# Mutating a minibinder against a Zhouia N-acetyltransferase domain-containing protein

Target, an N-acetyltransferase domain-containing protein from Zhouia (possibly one domain of it): MRFLTVLHLNEKEKLQLIELWNEVYPDILQFKSTYEFDKYLSKLKDVRHTLLFDDANDIKGWFADFLRNDERWFVMMVSSDLQGQGYGSSFLNEAKKHFDSLSGWVICEHEYTKKNGKPYKPPVEFYEKNDFMLYPEVIFETDVLKTVKMQWKKN

Starting design, a 74-residue minibinder: MRRRRRRRRRRFLRRRIRGKDVLAVVDETDDEIIVELFIGGKLVARFRNRDRRLSADAVVEQALDLLELILRDR

This is the structural model for those sequences.
Amino acid sequence: MRFLTVLHLNEKEKLQLIELWNEVYPDILQFKSTYEFDKYLSKLKDVRHTLLFDDANDIKGWFADFLRNDERWFVMMVSSDLQGQGYGSSFLNEAKKHFDSLSGWVICEHEYTKKNGKPYKPPVEFYEKNDFMLYPEVIFETDVLKTVKMQWKKN
Amino acid sequence: MRRRRRRRRRRFLRRRIRGKDVLAVVDETDDEIIVELFIGGKLVARFRNRDRRLSADAVVEQALDLLELILRDR
Repeated sequence: MRFLTVLHLNEKEKLQLIELWNEVYPDILQFKSTYEFDKYLSKLKDVRHTLLFDDANDIKGWFADFLRNDERWFVMMVSSDLQGQGYGSSFLNEAKKHFDSLSGWVICEHEYTKKNGKPYKPPVEFYEKNDFMLYPEVIFETDVLKTVKMQWKKN
Repeated sequence: MRRRRRRRRRRFLRRRIRGKDVLAVVDETDDEIIVELFIGGKLVARFRNRDRRLSADAVVEQALDLLELILRDR
């Protein structure tokens, strides 16, 4: 397992990230094409991509951090077979070296199903263990999704 | 005695997202910014933000970006 930080993703990386995204996030958030994923990426300002590769050079994790409203925001995913092994904390610990805060969305409250039919478990406890606080004053919701801002701040 | 509600500004804007016409209704008060997003007269998303460091425009753009991420072709 090795980490690599890049400023740009090539087409092979984008295809693998779409597969990973569609594996680990709720089915309601799927990307159906590279066009949709490129459109999502095009909205990220000052983006950095940290990729986790296995020994076969397949992507098993992704941490993207970017500038949003003068804050450093991020999105993170780790493949299902590697979850619970500290890779998520490793991504966060590396990013914390570079920024005074990290902000993100944590999905909550609804019952979510992944592409394979298994439940998606909101990772609230994981982020709290990594010194993030929930900001219930910042909420986005629809009839099928609720997400709340979370943030880690350096002391 | 009845307290008067704090000053409110309401704005409307329209965007086309994933081929759908989205109406955004933006309510700004001293305490919060609420963005409600409508498609065909139906409320499809609400973004409540009490983080007063953000402008209403920044909150609206964030709400539209989140809607685009979750919106399906219908």

The target site spans strands (including R68, E71, W105, V138 to E141 and K149), a helical stretch (E36, K39, Y40 and K43) and loops (including L29, F31, N69, E137 and T142). The binder meets it mainly through its fourth strand, its helix and adjoining loops.

All structures and binding outcomes here are computed, and none comes from an experiment. Each round mutates the running best, initially the starting design. Mutated positions always belong to the binder.

## Round 1: R to I at position 50, A to V at position 63

Loop residue R50 rests against target E137 and shares a backbone hydrogen bond with it, while A63, in the helix, grazes target F140. After these mutations, the binder is predicted to show a large loss in affinity relative to the running best.

No reliable pose emerges. Both new side chains are β-branched and might strain the loop or crowd the helix, but their effects cannot be separated.

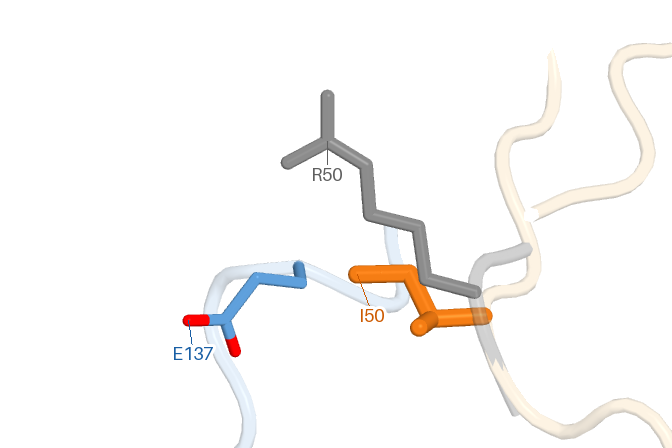
R to I at position 50 beside target E137, with the old side chain gray, the new one orange and target residues blue. The close-ups each come from a single predicted structure, whose polar contacts are dashed; the description keeps to bonds found in a majority of the models.

## Round 2: R to H at position 18, E to K at position 68

Loop residue R18 forms a salt bridge with target E36, and helix residue E68 bridges target K39 and K43. Edited in this way, the binder is expected to bind much less strongly.

H18 only brushes target K39, and K68 places a positive charge beside both lysines. Trading salt bridges for repulsion probably explains the loss.

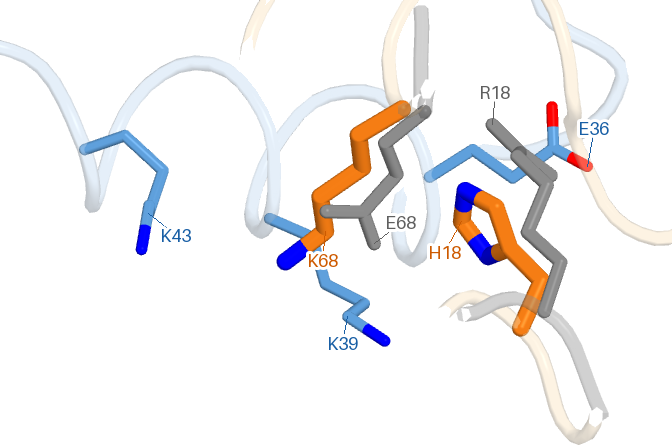
E to K at position 68 and R to H at position 18, with target E36, K39 and K43.

## Round 3: D to W at position 65, L to W at position 67

Both positions are helical: D65 pairs with target K43, and L67 lightly touches target F140. Against the target, this variant is predicted to perform far worse than the running best.

The complex cannot be modelled with confidence. Two bulky indole rings may not fit here, and tryptophan cannot replace the charge of D65.

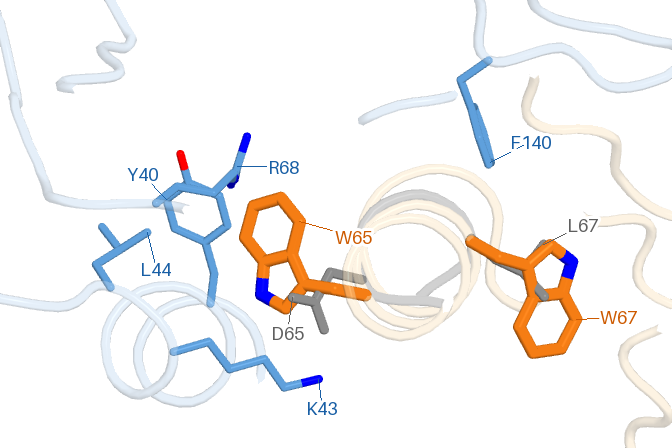
D to W at position 65 and L to W at position 67, with target Y40, K43, L44, R68 and F140.

## Round 4: A to L at position 63, E to K at position 68

A63 sits at the edge of target F140, and E68 pairs with target K39 and K43. With both replaced, computed affinity falls far below that of the running best.

The pose is uncertain. K68 still allowed a pose in round 2, whereas both variants that enlarge A63 lack one, hinting that space at position 63 is tight.

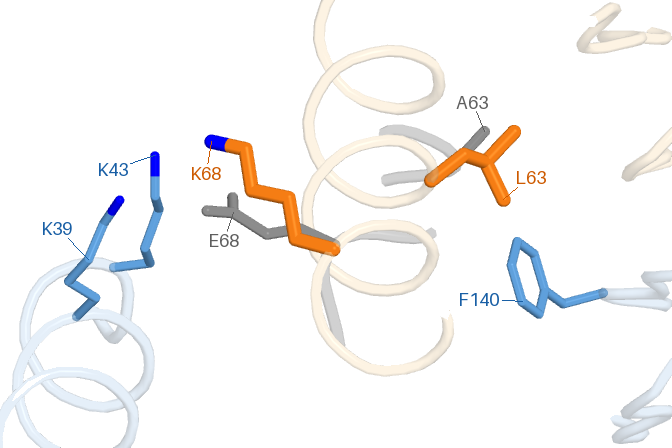
E to K at position 68 and A to L at position 63, with target K39, K43 and F140.

## Round 5: E to S at position 68, R to M at position 72

E68 holds the target's lysine pair. R72, in the loop after the helix, lies against target L29 and Q30 and hydrogen-bonds to the backbone of target D27 and Q30. So mutated, the binder is predicted to bind less strongly.

S68 makes no lasting contact, while M72 lies against target L29, Q30 and F31 without hydrogen bonds. The added nonpolar contact apparently cannot offset the lost polar interactions.

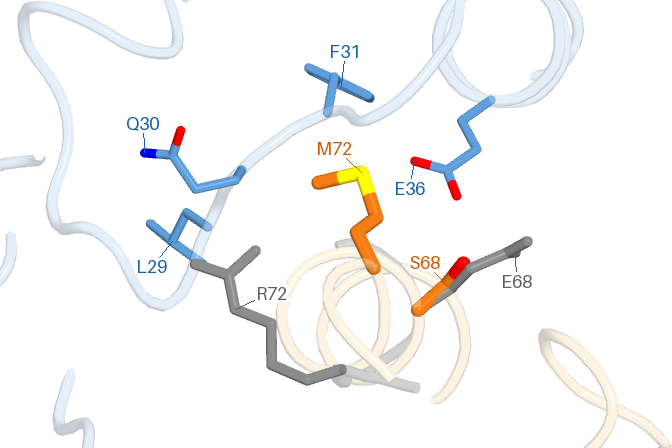
R to M at position 72 and E to S at position 68, with target L29, Q30, F31 and E36 and the old binder overlaid on the new pose.

## Round 6: A to K at position 58, E to S at position 68

Helix residue A58 just reaches target N69, and E68 bridges target K39 and K43. In the model, this variant performs worse than the running best.

K58 remains a marginal contact, and S68 again has no steady partner. The shared serine makes the missing salt bridges the likeliest cause in both this round and round 5.

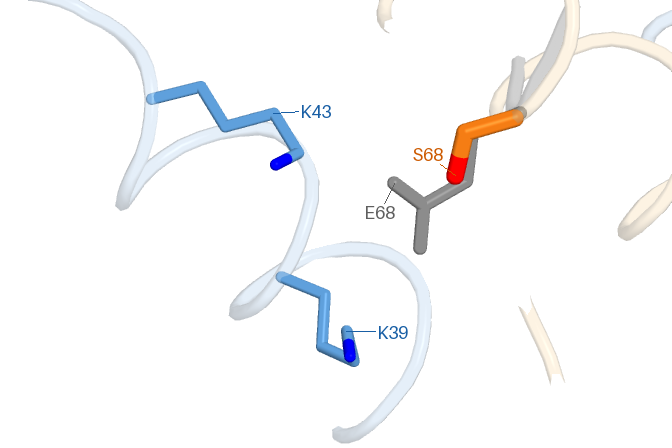
E to S at position 68, with target K39 and K43.

## Round 7: R to N at position 18, L to F at position 66

R18 pairs with target E36, while helix residue L66 nestles against target W105 and F140. These mutations bring a large predicted loss in affinity.

N18 hydrogen-bonds to target K39 instead, and F66 extends its contacts to target L145 and T147. Broader contact need not mean a better fit: the ring may be too large, the lost salt bridge may be costly, or both.

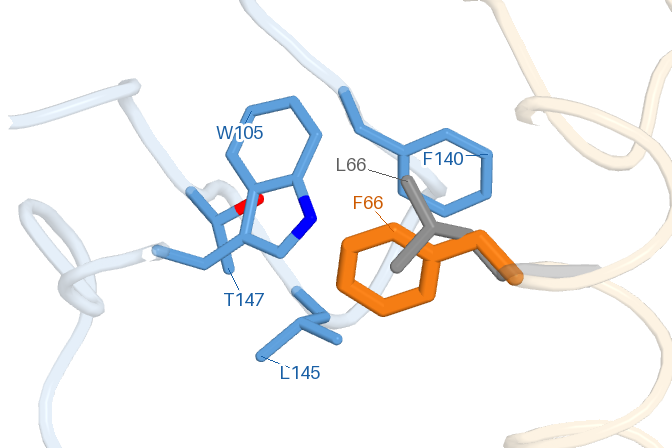
L to F at position 66, with target W105, F140, L145 and T147.

## Round 8: L to Q at position 69, R to Q at position 72

Helix residue L69 contacts the target aromatics W21, F31 and Y40, and R72 hydrogen-bonds to the target loop at D27 and Q30. With two glutamines, the binder is expected to bind far less strongly.

Q69 keeps only target Y40, and Q72 makes glancing contacts. A polar amide is probably a poor substitute for leucine in this aromatic patch.

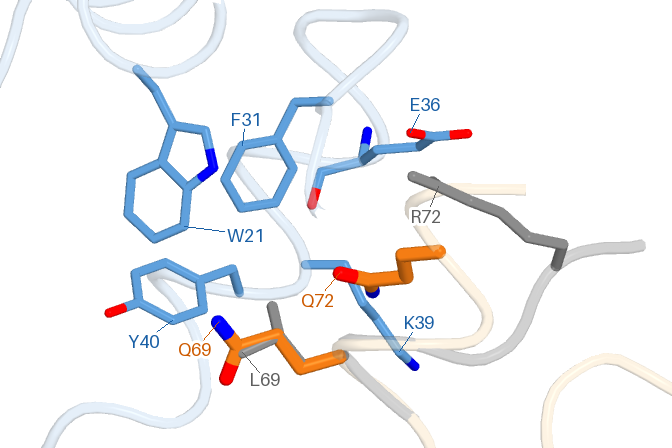
R to Q at position 72 and L to Q at position 69, with target W21, F31, E36, K39 and Y40 and the old binder overlaid on the new pose.

## Round 9: V to R at position 44, R to H at position 50

Strand residue V44 skims target E141 and T142, and R50 bonds to the backbone of target E137. This variant is computed to perform much worse than the running best.

R44 stays peripheral and H50 preserves the E137 contacts, but binder D51 loses its salt bridge to target K149. A shift in the loop might contribute, though the contacts do not fully explain so large a drop.

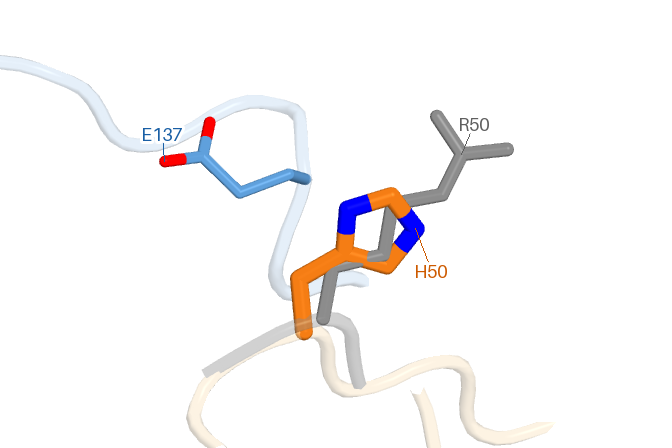
R to H at position 50, with target E137.

## Round 10: L to M at position 54, D to E at position 65

Loop residue L54 leans on target N69, and D65 pairs with target K43. After these mutations, the binder shows approximate parity in predicted affinity, and the running best is unchanged.

M54 keeps the N69 contact. The longer E65 lies against target K43 and forms its salt bridge with target R68, so one charge pair seems to substitute for another.

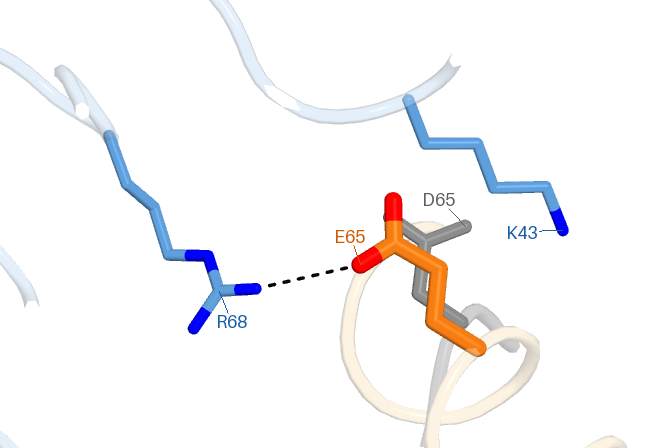
D to E at position 65, with target K43 and R68.

## Round 11: Q to E at position 62, D to L at position 65

Helix residue Q62 rests on target R68 and W105, and D65 bridges target K43. If edited at both positions, the binder is predicted to bind much less strongly.

E62 gains a salt bridge to target R68 and a hydrogen bond to target N69, while L65 touches K43 without pairing its charge. The new bonds may not repay the cost of partly burying a carboxylate or of losing the acid at position 65.

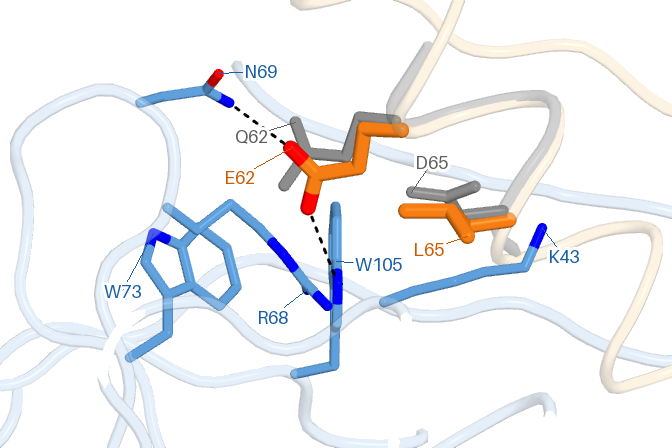
Q to E at position 62 and D to L at position 65, with target K43, R68, N69, W73 and W105.

## Round 12: R to L at position 48, R to P at position 72

Strand residue R48 shares a backbone hydrogen bond with target I139, and R72 contacts target D27, L29 and Q30. This variant is predicted to perform better and becomes the running best.

L48 keeps the backbone bond, binder R46 gains a salt bridge to target E141, and P72 has no steady target contact. The contacts of R72 thus appear dispensable, which points toward positions 68 and 69 in rounds 5 and 8. Leucine may steady the strand or proline the helix end, but neither is tested alone.

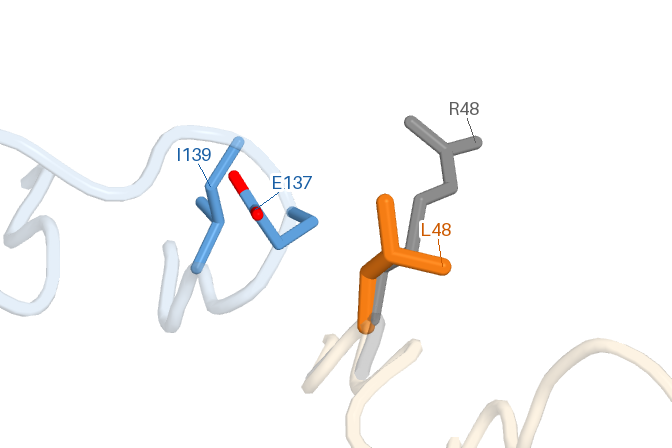
R to L at position 48, with target E137 and I139.

## Round 13: D to G at position 51, E to D at position 68

In the design now carrying L48 and P72, loop residue D51 bridges target K149 while lying near the like-charged target E71. E68 both lies against target K39 and pairs with K39 and K43. The mutations give a loss in computed affinity.

G51 loses contact, and binder R53 no longer bridges target E71. D68 retains its salt bridges but not the snug contact with K39. A disrupted loop network or the shorter acid could be responsible.

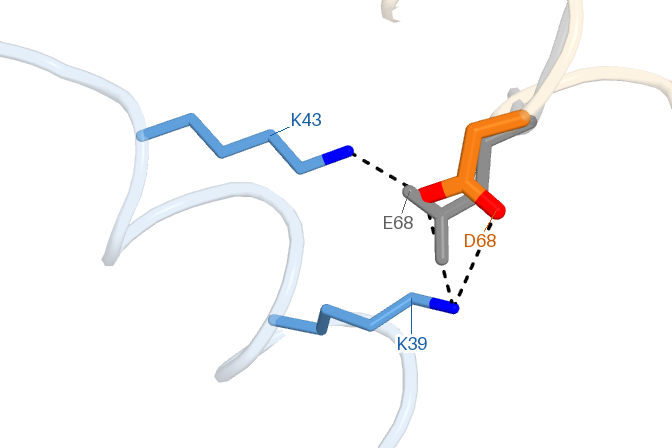
E to D at position 68, with target K39 and K43.

## Round 14: Q to Y at position 62, L to W at position 69

In the running best, Q62 only brushes target R68, N69, W73 and W105, while L69 contacts target F31 and Y40. With these aromatics, the binder is expected to bind far less strongly.

Y62 lies against target R68 and W105 and hydrogen-bonds to the latter, and W69 keeps the leucine's partners. These contacts do not account for the loss, although the extra bulk may hinder the seating of the helix.

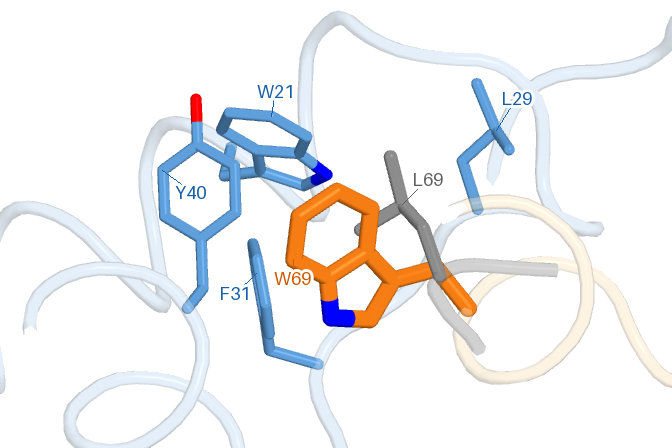
L to W at position 69, with target W21, L29, F31 and Y40.

## Round 15: R to K at position 18, L to V at position 54

R18 pairs with target E36, and L54 touches target N69. Against the target, this variant performs better in the prediction and becomes the running best.

K18 and V54 keep the same partners, so the contacts leave the gain unexplained. Unlike the histidine and asparagine tried earlier, lysine preserves the E36 salt bridge, suggesting that positive charge suits position 18.

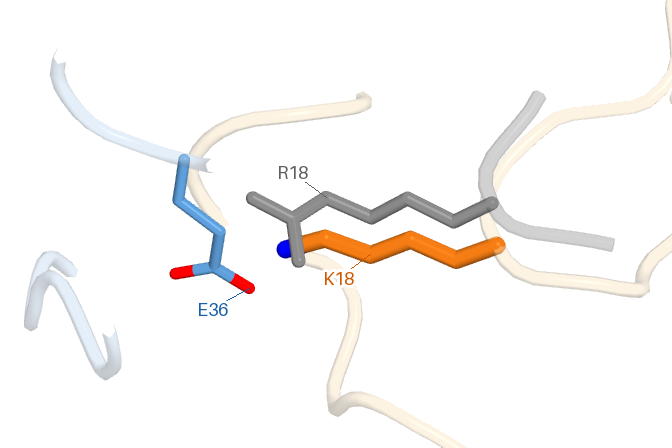
R to K at position 18, with target E36.

## Round 16: V to L at position 60, D to P at position 73

With K18 and V54 also in place, helix residue V60 has no stable target contact, and loop residue D73 lies against the like-charged target E36. After mutation, predicted affinity is roughly level with the running best, which is retained.

L60 still makes no steady contact, and P73 touches target K32. Removing the repulsion brings no evident benefit, perhaps because the end of the chain is mobile and solvated.

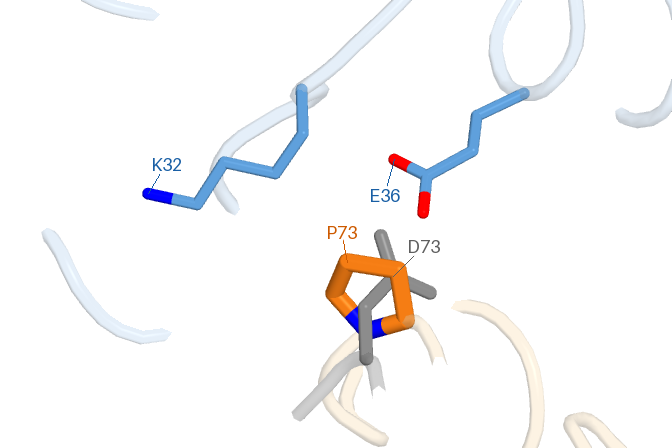
D to P at position 73, with target K32 and E36.

## Round 17: L to V at position 66, E to H at position 68

L66 sits against target W105 and F140, and E68 bridges target K39 and K43. Edited this way, the binder is predicted to bind much less strongly.

No dependable pose is found. Valine is shorter and less suited to a helix, and histidine lacks the negative charge, so two neighbouring anchors probably weaken together.

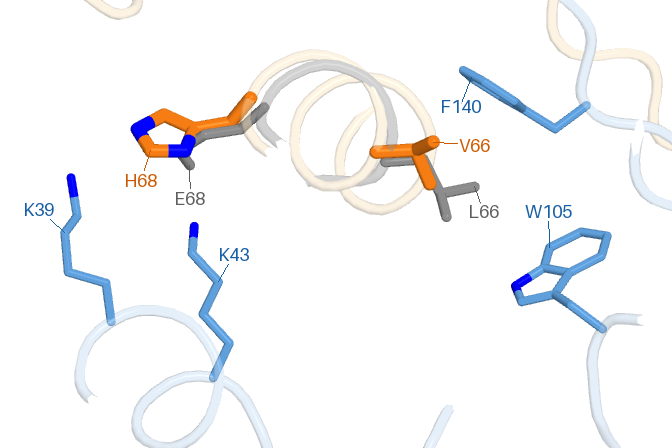
L to V at position 66 and E to H at position 68, with target K39, K43, W105 and F140.

## Round 18: R to G at position 50, I to V at position 70

R50 contacts target E137 through both packing and a backbone bond, and helix residue I70 rests on target T142. The variant is computed to perform about on par with the running best, which stays.

G50 keeps the backbone bond. V70 only grazes target I28, L29, T142 and L145, and binder Q62 loses its packing with target W105. The R50 side chain seems unnecessary, so rounds 1 and 9 may reflect the particular replacements or their accompanying mutations.

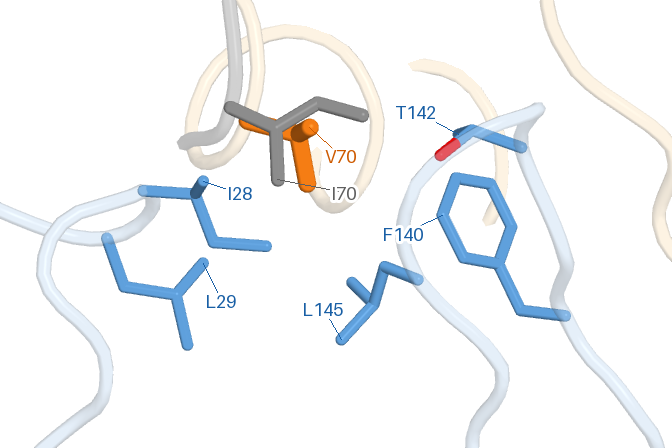
I to V at position 70, with target I28, L29, F140, T142 and L145.

## Round 19: A to N at position 45, Q to D at position 62

Strand residue A45 lies against target F140, and Q62 against target R68 and W105. After these mutations, the binder shows a large predicted loss in affinity.

The pose is unreliable. Asparagine puts a larger, polar group against a nonpolar ring, and aspartate brings a short, charged side chain toward W105. Either could unsettle the interface.

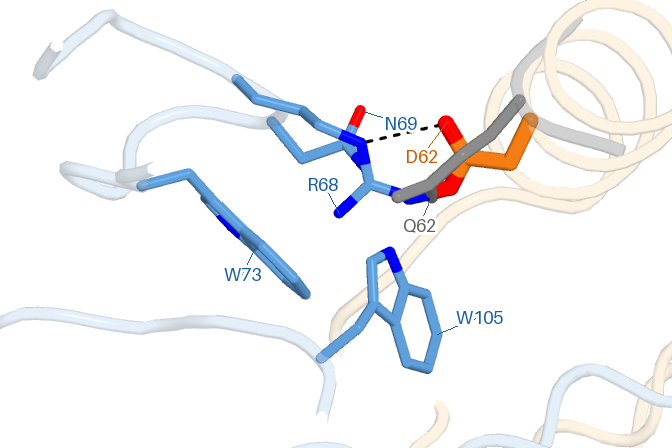
Q to D at position 62, with target R68, N69, W73 and W105.

## The overall best design

The round 15 design is the overall best: MRRRRRRRRRRFLRRRIKGKDVLAVVDETDDEIIVELFIGGKLVARFLNRDRRVSADAVVEQALDLLELILPDR

It carries R to K at position 18, R to L at position 48, L to V at position 54 and R to P at position 72. Its interface is confidently modelled, and it is predicted to bind far better than the starting design.

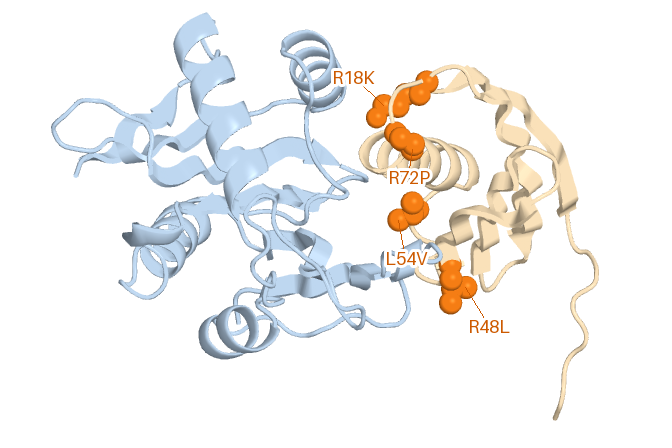
The final complex, with the target pale blue, the binder pale orange and side chains that differ from the start as orange spheres.

## What this target wants from a binder

The predictions favor backbone pairing of binder positions 46, 48 and 50 with target E141, I139 and E137, alongside a closely fitted nonpolar core. Binder A45, F47 and L66 cover target F140, with the latter two also on W105, while L69 meets target L29, F31 and Y40. Small residues at positions 45 and 63, leucines at 66 and 69, and glutamine at 62 appear preferable to the alternatives tried.

Around this core, the predictions favor complementary charges: glutamate at 68 for target K39 and K43, either acid at 65, a positive residue at 18 for target E36, and the D51 and R53 pair facing target K149 and E71. Positions 54, 60, 70, 72 and 73 seem more tolerant.

Because mutations come in pairs, these preferences remain inferences. The changes to avoid are removing or reversing the helix's negative charges, putting polar groups in the nonpolar core, and adding bulky aromatics merely to gain contact.